The target, a CARD domain-containing protein from Lymphocystivirus: MAQNLIRIHKIKIIYGGTKCYTLLLEKLQQESLITIEEYISLKTVSLRQIRDSVASLIESLQCEGEDCCRRLITCLKQDNRLRPFFPCTLSRCVKKLAL

The starting design, a 94-residue minibinder: SLRRARRRLSPRARRRARRADRRFLRALRRAARRFRNPANFTAADKRRLARAWNRYERDMDELGAPPLDLFDTAEELGVDPDNHEFMDAIFALD

A model of the two together, with the target as the first chain:
């Protein structure tokens, strides 16, 4: 399940997201995983708040359900600019989720 | 919480997860003490920390157990979890 895979790898997903925050937000908004209002709000957080912001975002997406989690993993794996920030073990897990 | 996240594990698996936690925490505490003066945080210290995390992650995967929250744990040990030098070292082998 994508929800469980995000849970297992959550620390690495948060850390990778912290390192590419602006790119992450752009992609999530483009894929409609966050709204434009959420995007604008999330872009305004201070540098000190970025890690907590990513953590809260990932938790929110986890709570929305399996389809949302699958879409998140696909974004992290497929986007050429995001992919280097997320571990290859996440890529292997996406294979298990392929439909 | 970690206890809640591990509730589905058998008692044996939970005991093994706690032992793995303790082994990793010893390595993490050692690294945190070295990092109190970052000039003393050597390449060897970084490799030791990365290897400890890599082993811990494998142990947790084999047990089906979620690992410790590194951000909270680093903070408890006096390391700023937003300090990329320390956190990059943990994940260097990923």
């Amino acid at each position: 399940m994508a929800q469980n895979l995000i849970r297992i790898h959550k620390i690495k997903i948060i850390y990778g997201g912290t390192k590419c925050y602006t790119l992450l937000l752009e992609k999530l908004q483009q894929e409609s995983l966050i709204t434009i209002e959420e995007y604008i709000s999330l872009k305004t957080v201070s540098l000190r708040q970025i890690r907590d912001s990513v953590a809260s975002l990932i938790e929110s997406l986890q709570c929305e359900g399996e389809d949302c989690c699958r879409r998140l993993i696909t974004c992290l794996k497929q986007d050429n600019r995001l992919r280097p920030f997320f571990p290859c073990t996440l890529s292997r897990c996406v294979k298990k989720l392929a439909l | 919480s970690l206890r809640r996240a591990r509730r589905r594990l058998s008692p044996r698996a939970r005991r093994r997860a706690r032992r793995a936690d303790r082994r990793f925490l010893r390595a993490l505490r050692r690294a945190a003490r070295r990092f109190r003066n970052p000039a003393n945080f050597t390449a060897a210290d970084k490799r030791r920390l990365a290897r400890a995390w890599n082993r811990y992650e494998r142990d947790m995967d084999e047990l089906g157990a979620p690992p410790l929250d590194l951000f909270d744990t680093a903070e408890e040990l006096g390391v700023d979890p937003d300090n990329h030098e320390f956190m990059d070292a943990i994940f260097a082998l990923d």

The site is largely helical. Target Ile11, Ile14 and Tyr15 form a hydrophobic patch, met by binder Leu70 and Phe71 from helix 4 and His84, Met87 and Phe91 from helix 5. Around it, the positive target residues Lys12, Lys19 and Arg51 pair with binder Glu57, Asp88 and Asp82, respectively.

Every structure and effect described here comes from computational prediction, not measurement. Each step makes one or more replacements in the current lead, the best binder so far, which is initially the starting design.

Q: Step 1 is p.Glu57Arg, in helix 3, where the glutamate lies against target Lys12 and forms a salt bridge with it. Is the variant predicted to bind better or worse than the current lead?

A: Far worse; predicted binding drops, and no reliable bound arrangement emerges. A positive side chain facing a lysine probably turns attraction into repulsion.

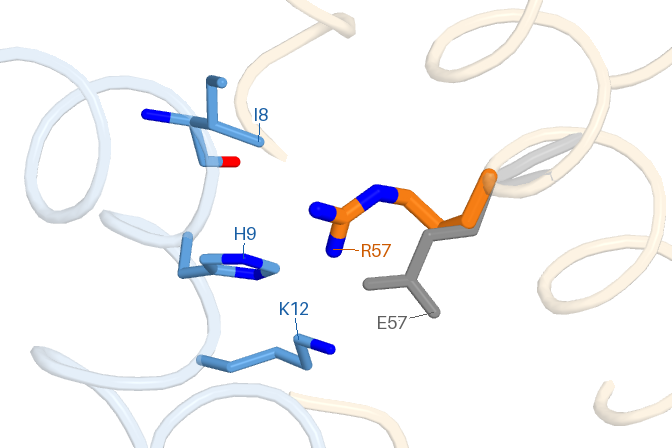
The p.Glu57Arg variant laid onto the earlier pose, with the old side chain gray, the new one orange, and target Ile8, His9 and Lys12 blue. These views use one predicted model apiece and draw its polar contacts as dashes; the text counts only contacts that most of the models share.

Q: Binder Met87, in helix 5, rests against target Tyr15. Would step 2, p.Met87Leu, likely compromise the modelled hold on the target?

A: Yes, severely, and the binder can no longer be placed with confidence. Leucine is also hydrophobic, so shape may be the issue: its shorter, branched side chain may not follow the tyrosine ring as flexible methionine does.

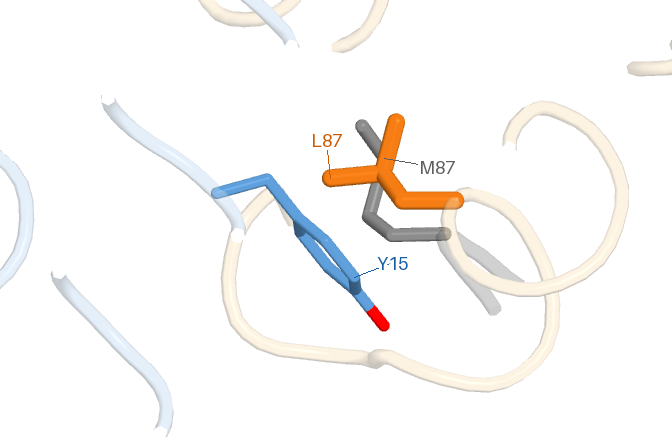
The p.Met87Leu replacement beside target Tyr15.

Q: Step 3 is p.Leu68Val, at a binder loop position that only grazes target Ile11. Is the prediction a better binder, a worse one, or an equivalent?

A: Equivalent. Valine grazes Ile11 too, suggesting that this marginal contact tolerates a smaller hydrophobic side chain. The replacement is not carried forward.

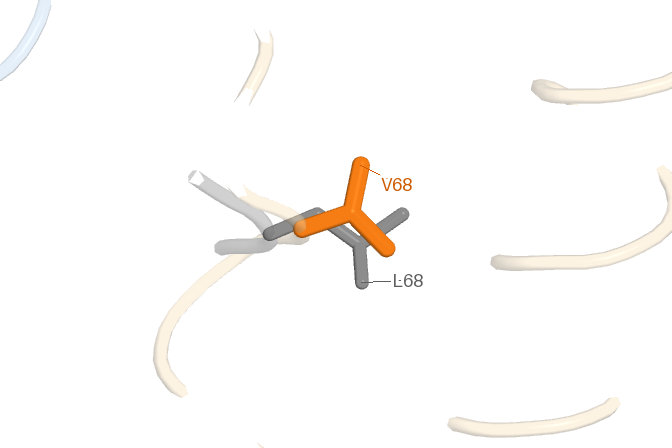
The p.Leu68Val replacement, with no target residue near enough to draw.

Q: Step 4 combines p.Met87Tyr and p.Asp94Trp. Binder Met87 meets target Tyr15, while Asp94, at the binder's tail, brushes target Lys12. Would one anticipate weaker binding than with the current lead?

A: Yes, much weaker binding is anticipated, with no dependable model of the complex. Added aromatic bulk may crowd the interface, though this step cannot separate the two replacements.

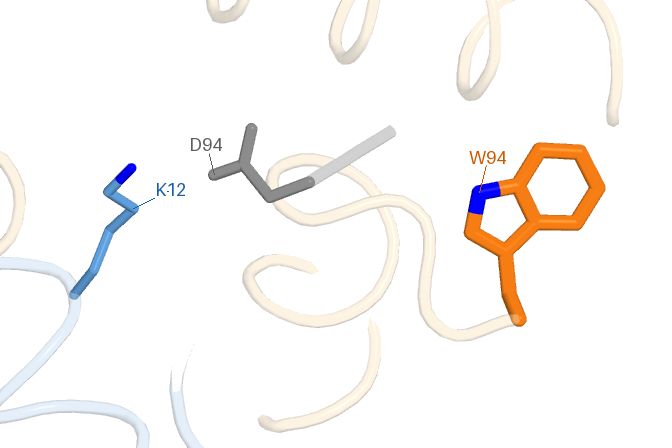
The p.Asp94Trp replacement overlaid on the earlier pose, near target Lys12.

Q: Binder Pro67 sits in a loop, in light contact with target Ile8 and Ile11. Does step 5, p.Pro67Ala, impair predicted binding?

A: Yes, greatly, and the binder's position becomes uncertain. Such light contacts hardly explain the loss. Proline restricts the backbone, so it may keep the loop before helix 4 in shape.

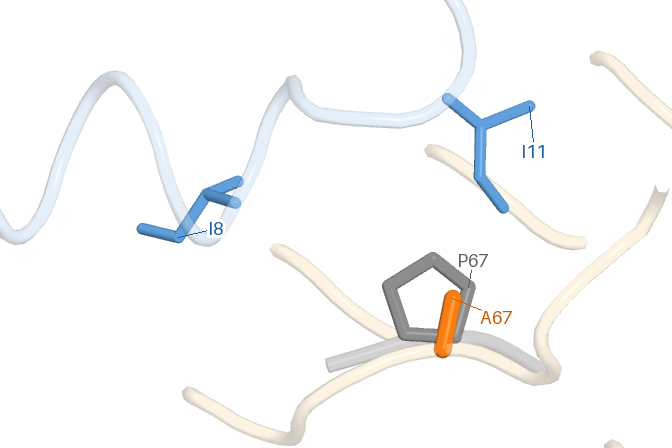
The p.Pro67Ala variant on the earlier pose, with target Ile8 and Ile11.

Q: Step 6 is p.Asp82Phe, at a binder loop residue that forms a salt bridge with target Arg51. Should someone ordering this variant expect better or worse binding?

A: Far worse, with no convincing complex predicted. Phenylalanine cannot supply the negative charge, and any stacking against the arginine apparently fails to compensate.

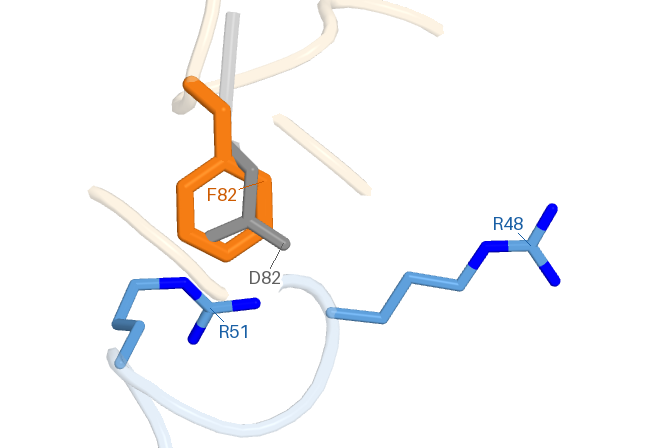
The p.Asp82Phe variant on the earlier pose, with target Arg48 and Arg51.

Q: Binder Phe71, in helix 4, nestles among target Ile11, Ile14, Tyr15 and Arg51. Would step 7, p.Phe71Tyr, be expected to loosen the binder's hold?

A: Yes, the predicted hold weakens sharply, leaving the binding mode unresolved. Tyrosine adds only a hydroxyl, but that group may find neither room nor a hydrogen-bond partner in this mostly hydrophobic spot.

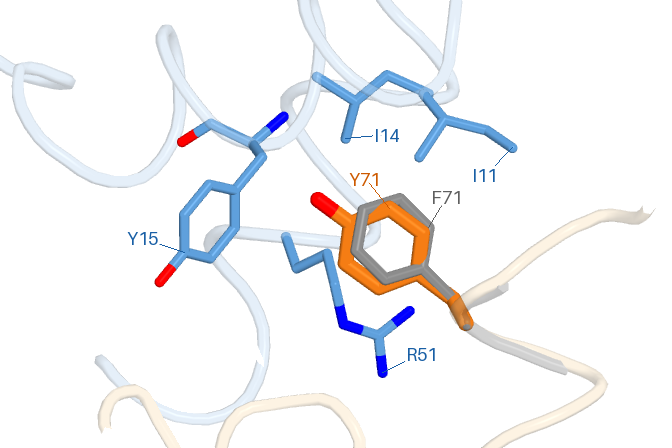
The p.Phe71Tyr variant on the earlier pose, among target Ile11, Ile14, Tyr15 and Arg51.

Q: Step 8 pairs p.Phe71Ala, at that same spot, with p.Pro81Ala, at a loop proline that leans on target Arg51. Better, worse or equivalent in prediction?

A: A far worse predicted binder, without a trustworthy placement. Alanine probably leaves unfilled the space these rings occupied, but the share due to each replacement is unknown.

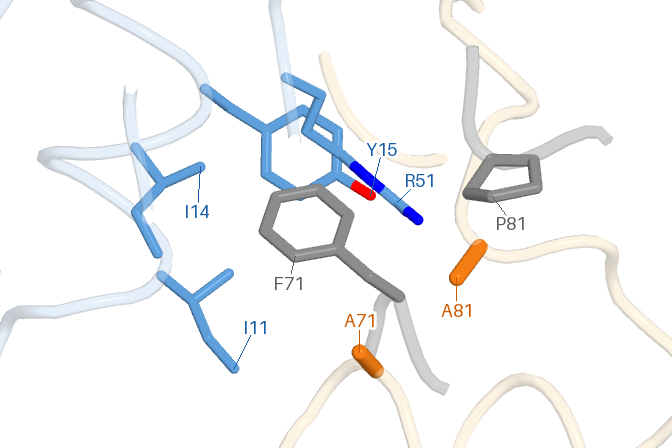
The p.Phe71Ala and p.Pro81Ala replacements, with target Ile11, Ile14, Tyr15 and Arg51.

Q: Binder Trp53, in helix 3, makes no consistent contact with the target. Would one anticipate that step 9, p.Trp53Ile, weakens binding?

A: Yes, a large loss is anticipated, and no clear docking remains. Target contacts do not explain this. The big indole ring may support the binder's own fold in a way isoleucine cannot.

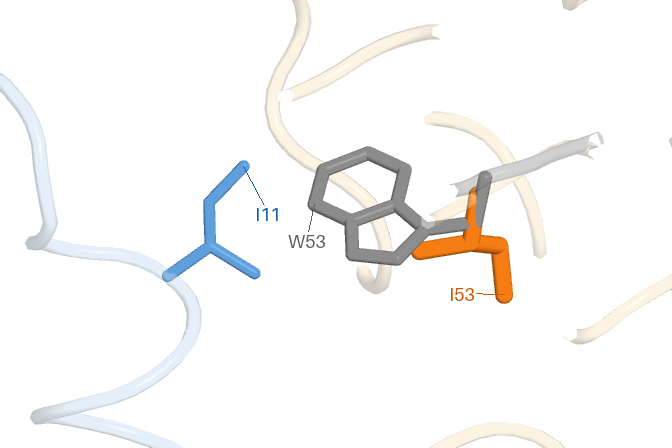
The p.Trp53Ile variant on the earlier pose, with target Ile11.

Q: Step 10, p.Met87Phe, returns to the binder methionine beside target Tyr15. Does it impair modelled binding?

A: Yes, heavily, and the bound geometry is uncertain. Leucine and phenylalanine each fare badly alone, as does tyrosine in a pair, suggesting that this space suits a slender, flexible side chain.

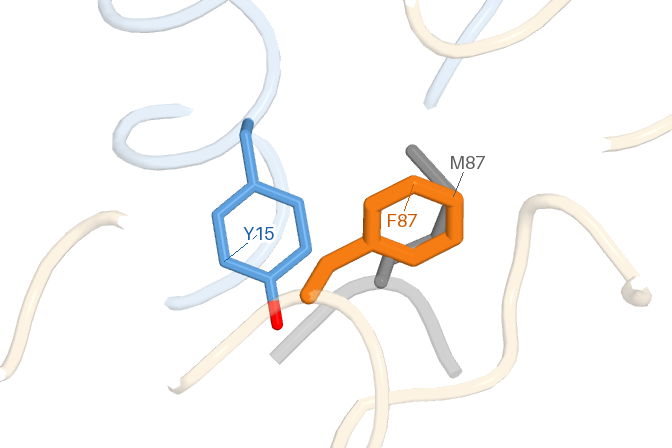
The p.Met87Phe replacement next to target Tyr15.

Q: Step 11 is p.Glu57Asp, at the binder's salt-bridge partner for target Lys12. Is binding computed to be better or worse than for the current lead?

A: Far worse, with no secure fit to the target. Aspartate keeps the charge but is one carbon shorter, so reach probably matters here as well as charge.

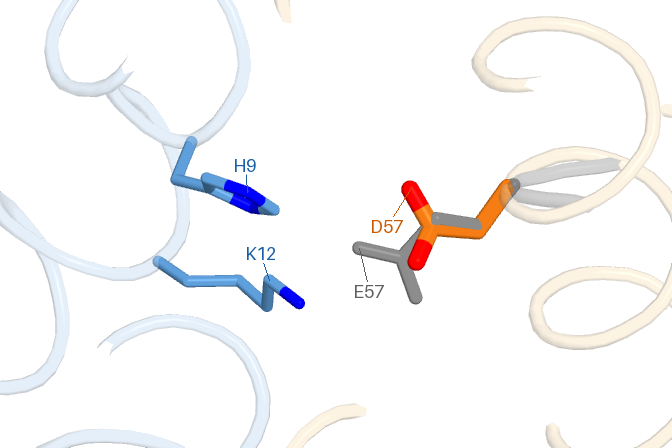
The p.Glu57Asp variant on the earlier pose, with target His9 and Lys12.

Q: Step 12, p.Asp94Pro, changes the binder's last residue, which skims target Lys12. Would it likely compromise the predicted hold?

A: Yes, the modelled hold weakens, though less drastically. Proline lightly touches target Lys19 and Pro84 instead. Binder Leu93 gains contact with target Tyr15 and Phe85, and binder Glu57 with target His9, while binder His84 stops resting against Tyr15. The tail seems to rearrange, and the new contacts may not repay the lost charge and packing.

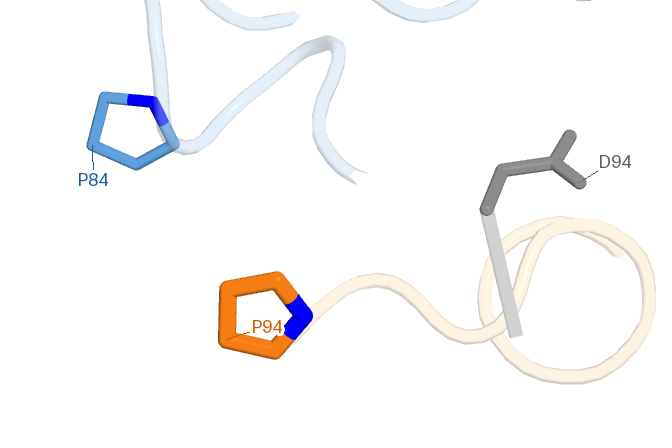
The p.Asp94Pro replacement near target Pro84, with the old binder laid onto the new pose.

Q: Step 13 is p.Pro66Asp, at a binder loop proline that just reaches target Arg7. Is the variant predicted to be better, worse or equivalent?

A: A better predicted binder, and it becomes the current lead. Asp66 lies against Arg7 and forms a salt bridge with it. The backbone of binder Ala65 also hydrogen-bonds to Arg7, and binder Glu57 gains contact with target His9. The acid likely complements the arginine, and removing proline may let the loop settle closer.

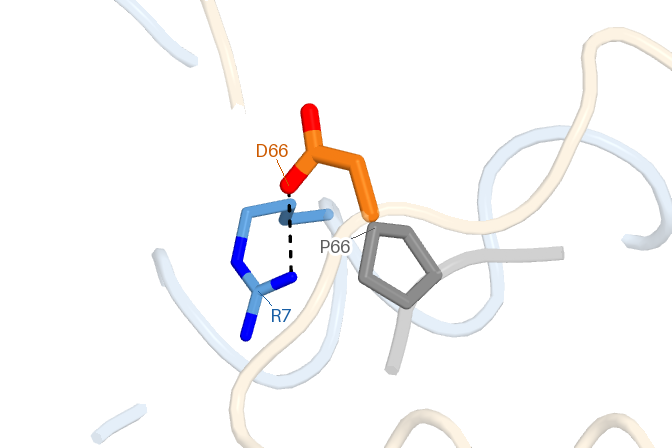
The p.Pro66Asp replacement beside target Arg7.

Q: Step 14 combines p.Glu57Gly and p.Asp66Gln. In the current lead, Glu57 hydrogen-bonds to target His9 and pairs with target Lys12, while Asp66 pairs with target Arg7. Would one anticipate weaker binding?

A: Yes, far weaker binding is anticipated, and no credible complex forms in the model. Removing both acids probably costs their salt bridges, and glycine may also destabilize helix 3. Neither replacement is isolated here.

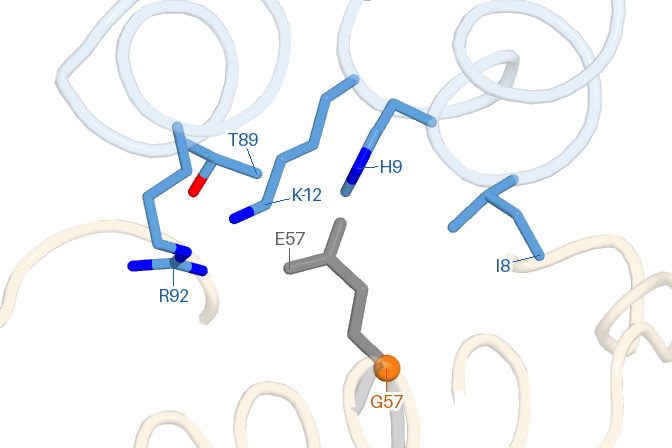
The p.Glu57Gly replacement on the earlier pose, with target Ile8, His9, Lys12, Thr89 and Arg92.

Q: Step 15 joins p.Arg8Asp with p.Phe91Tyr. Binder Arg8, in a loop, lies near the like-charged target Arg7, and binder Phe91 presses against target Ile11, Lys12 and Tyr15. Does the pair impair predicted binding?

A: Yes, severely, leaving the binder's placement in doubt. Easing charge repulsion sounds helpful, but a buried hydroxyl at position 91 could outweigh it, or Asp8 could itself disturb the binder.

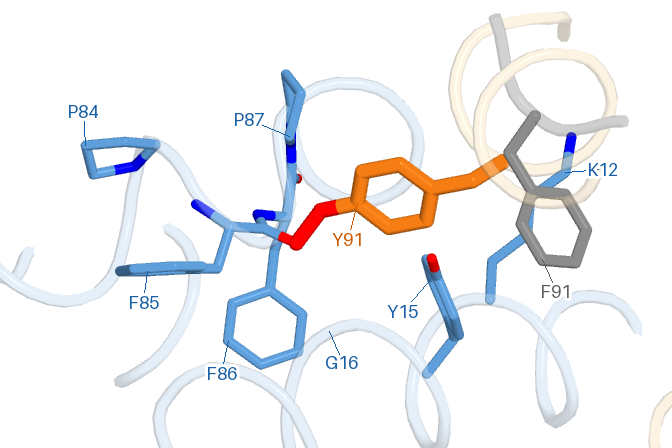
The p.Phe91Tyr replacement, with target residues including Lys12, Tyr15, Phe85 and Pro87.

Q: Binder Asp61, in helix 3, sits against target Ile8. Should step 16, p.Asp61Glu, be expected to give better or worse binding?

A: Worse; predicted binding drops. Glu61 still meets Ile8, and binder Asp82 adds packing against target Arg51. However, binder Ala65 loses its hydrogen bond to target Arg7, and binder His84 its packing against target Tyr15. The longer side chain may nudge the binder out of position.

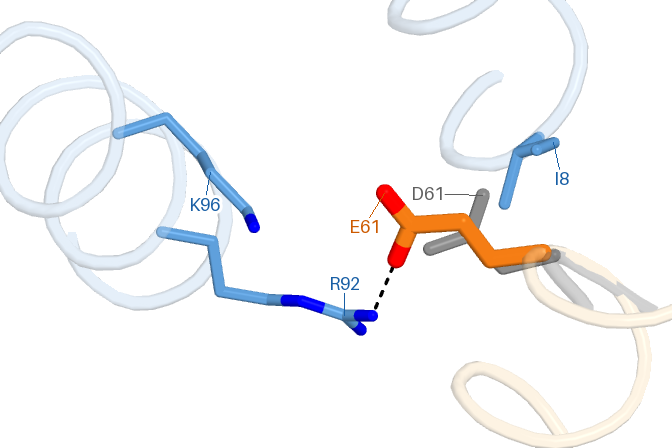
The p.Asp61Glu replacement, with target Ile8, Arg92 and Lys96.

Q: Step 17 makes p.His84Met and p.Phe91Trp in helix 5. The histidine touches target Tyr15 and Lys19, and the phenylalanine target Ile11, Lys12 and Tyr15. Would the modelled hold likely suffer?

A: Yes, it is predicted to weaken greatly. Met84 keeps only Lys19. Trp91 retains Lys12 and Tyr15 but trades Ile11 for target Gly16, Phe85 and Pro87, while binder Glu57 loses its packing against target His9. Together, the replacements may draw helix 5 off the hydrophobic patch.

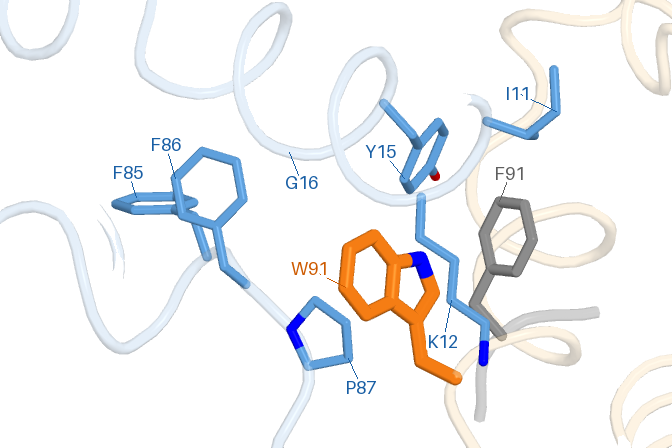
The p.Phe91Trp replacement, with target residues including Ile11, Lys12, Tyr15, Phe85 and Pro87.

Q: Step 18 brings p.Ala32Val in helix 2 and p.Ala74Leu in helix 4. Neither alanine has a lasting contact with the target. Better, worse or equivalent in prediction?

A: A better predicted binder, and both replacements are kept. Neither new side chain steadily touches the target. Elsewhere, binder Asp61 gains a hydrogen bond to target Asn4 and binder Glu75 a salt bridge to target Arg51, while binder Glu57 loses packing against target His9. Larger hydrophobic residues may adjust how the binder's helices fit together, though neither can be credited alone.

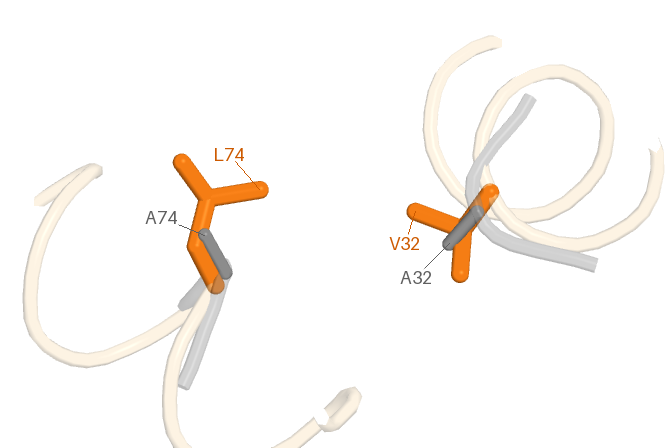
The p.Ala32Val and p.Ala74Leu replacements, with no target residue close enough to show.

The best design overall carries p.Ala32Val, p.Pro66Asp and p.Ala74Leu. It is predicted to bind far better than the starting design, with a confidently modelled interface.

Its sequence: SLRRARRRLSPRARRRARRADRRFLRALRRAVRRFRNPANFTAADKRRLARAWNRYERDMDELGADPLDLFDTLEELGVDPDNHEFMDAIFALD

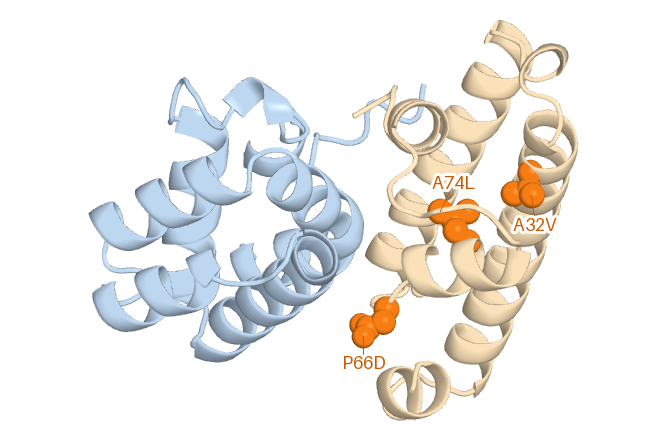
The whole final complex, with the target pale blue, the binder pale orange, and side chains that differ from the start as orange spheres.

Against this target, the predictions favor a closely fitted hydrophobic center: binder Leu70 on target Ile11, Phe71 among target Ile11, Ile14 and Arg51, a flexible Met87 on target Tyr15, and Phe91 across target Ile11, Lys12 and Tyr15. Around that center, they favor acids facing the target's positive charges. Binder Asp66 meets target Arg7, Glu57 and Asp94 meet target Lys12, Asp88 meets target Lys19, and Glu75 and Asp82 meet target Arg51. Length matters too, with glutamate preferred at binder position 57 and aspartate at 61.

Behind the interface, the predictions favor keeping binder Trp53 and Pro67 and adding Val32 with Leu74. They argue against reversing the charge at binder position 57, trading Asp82 for phenylalanine, adding a hydroxyl to Phe71, or putting a branched or aromatic side chain in place of Met87.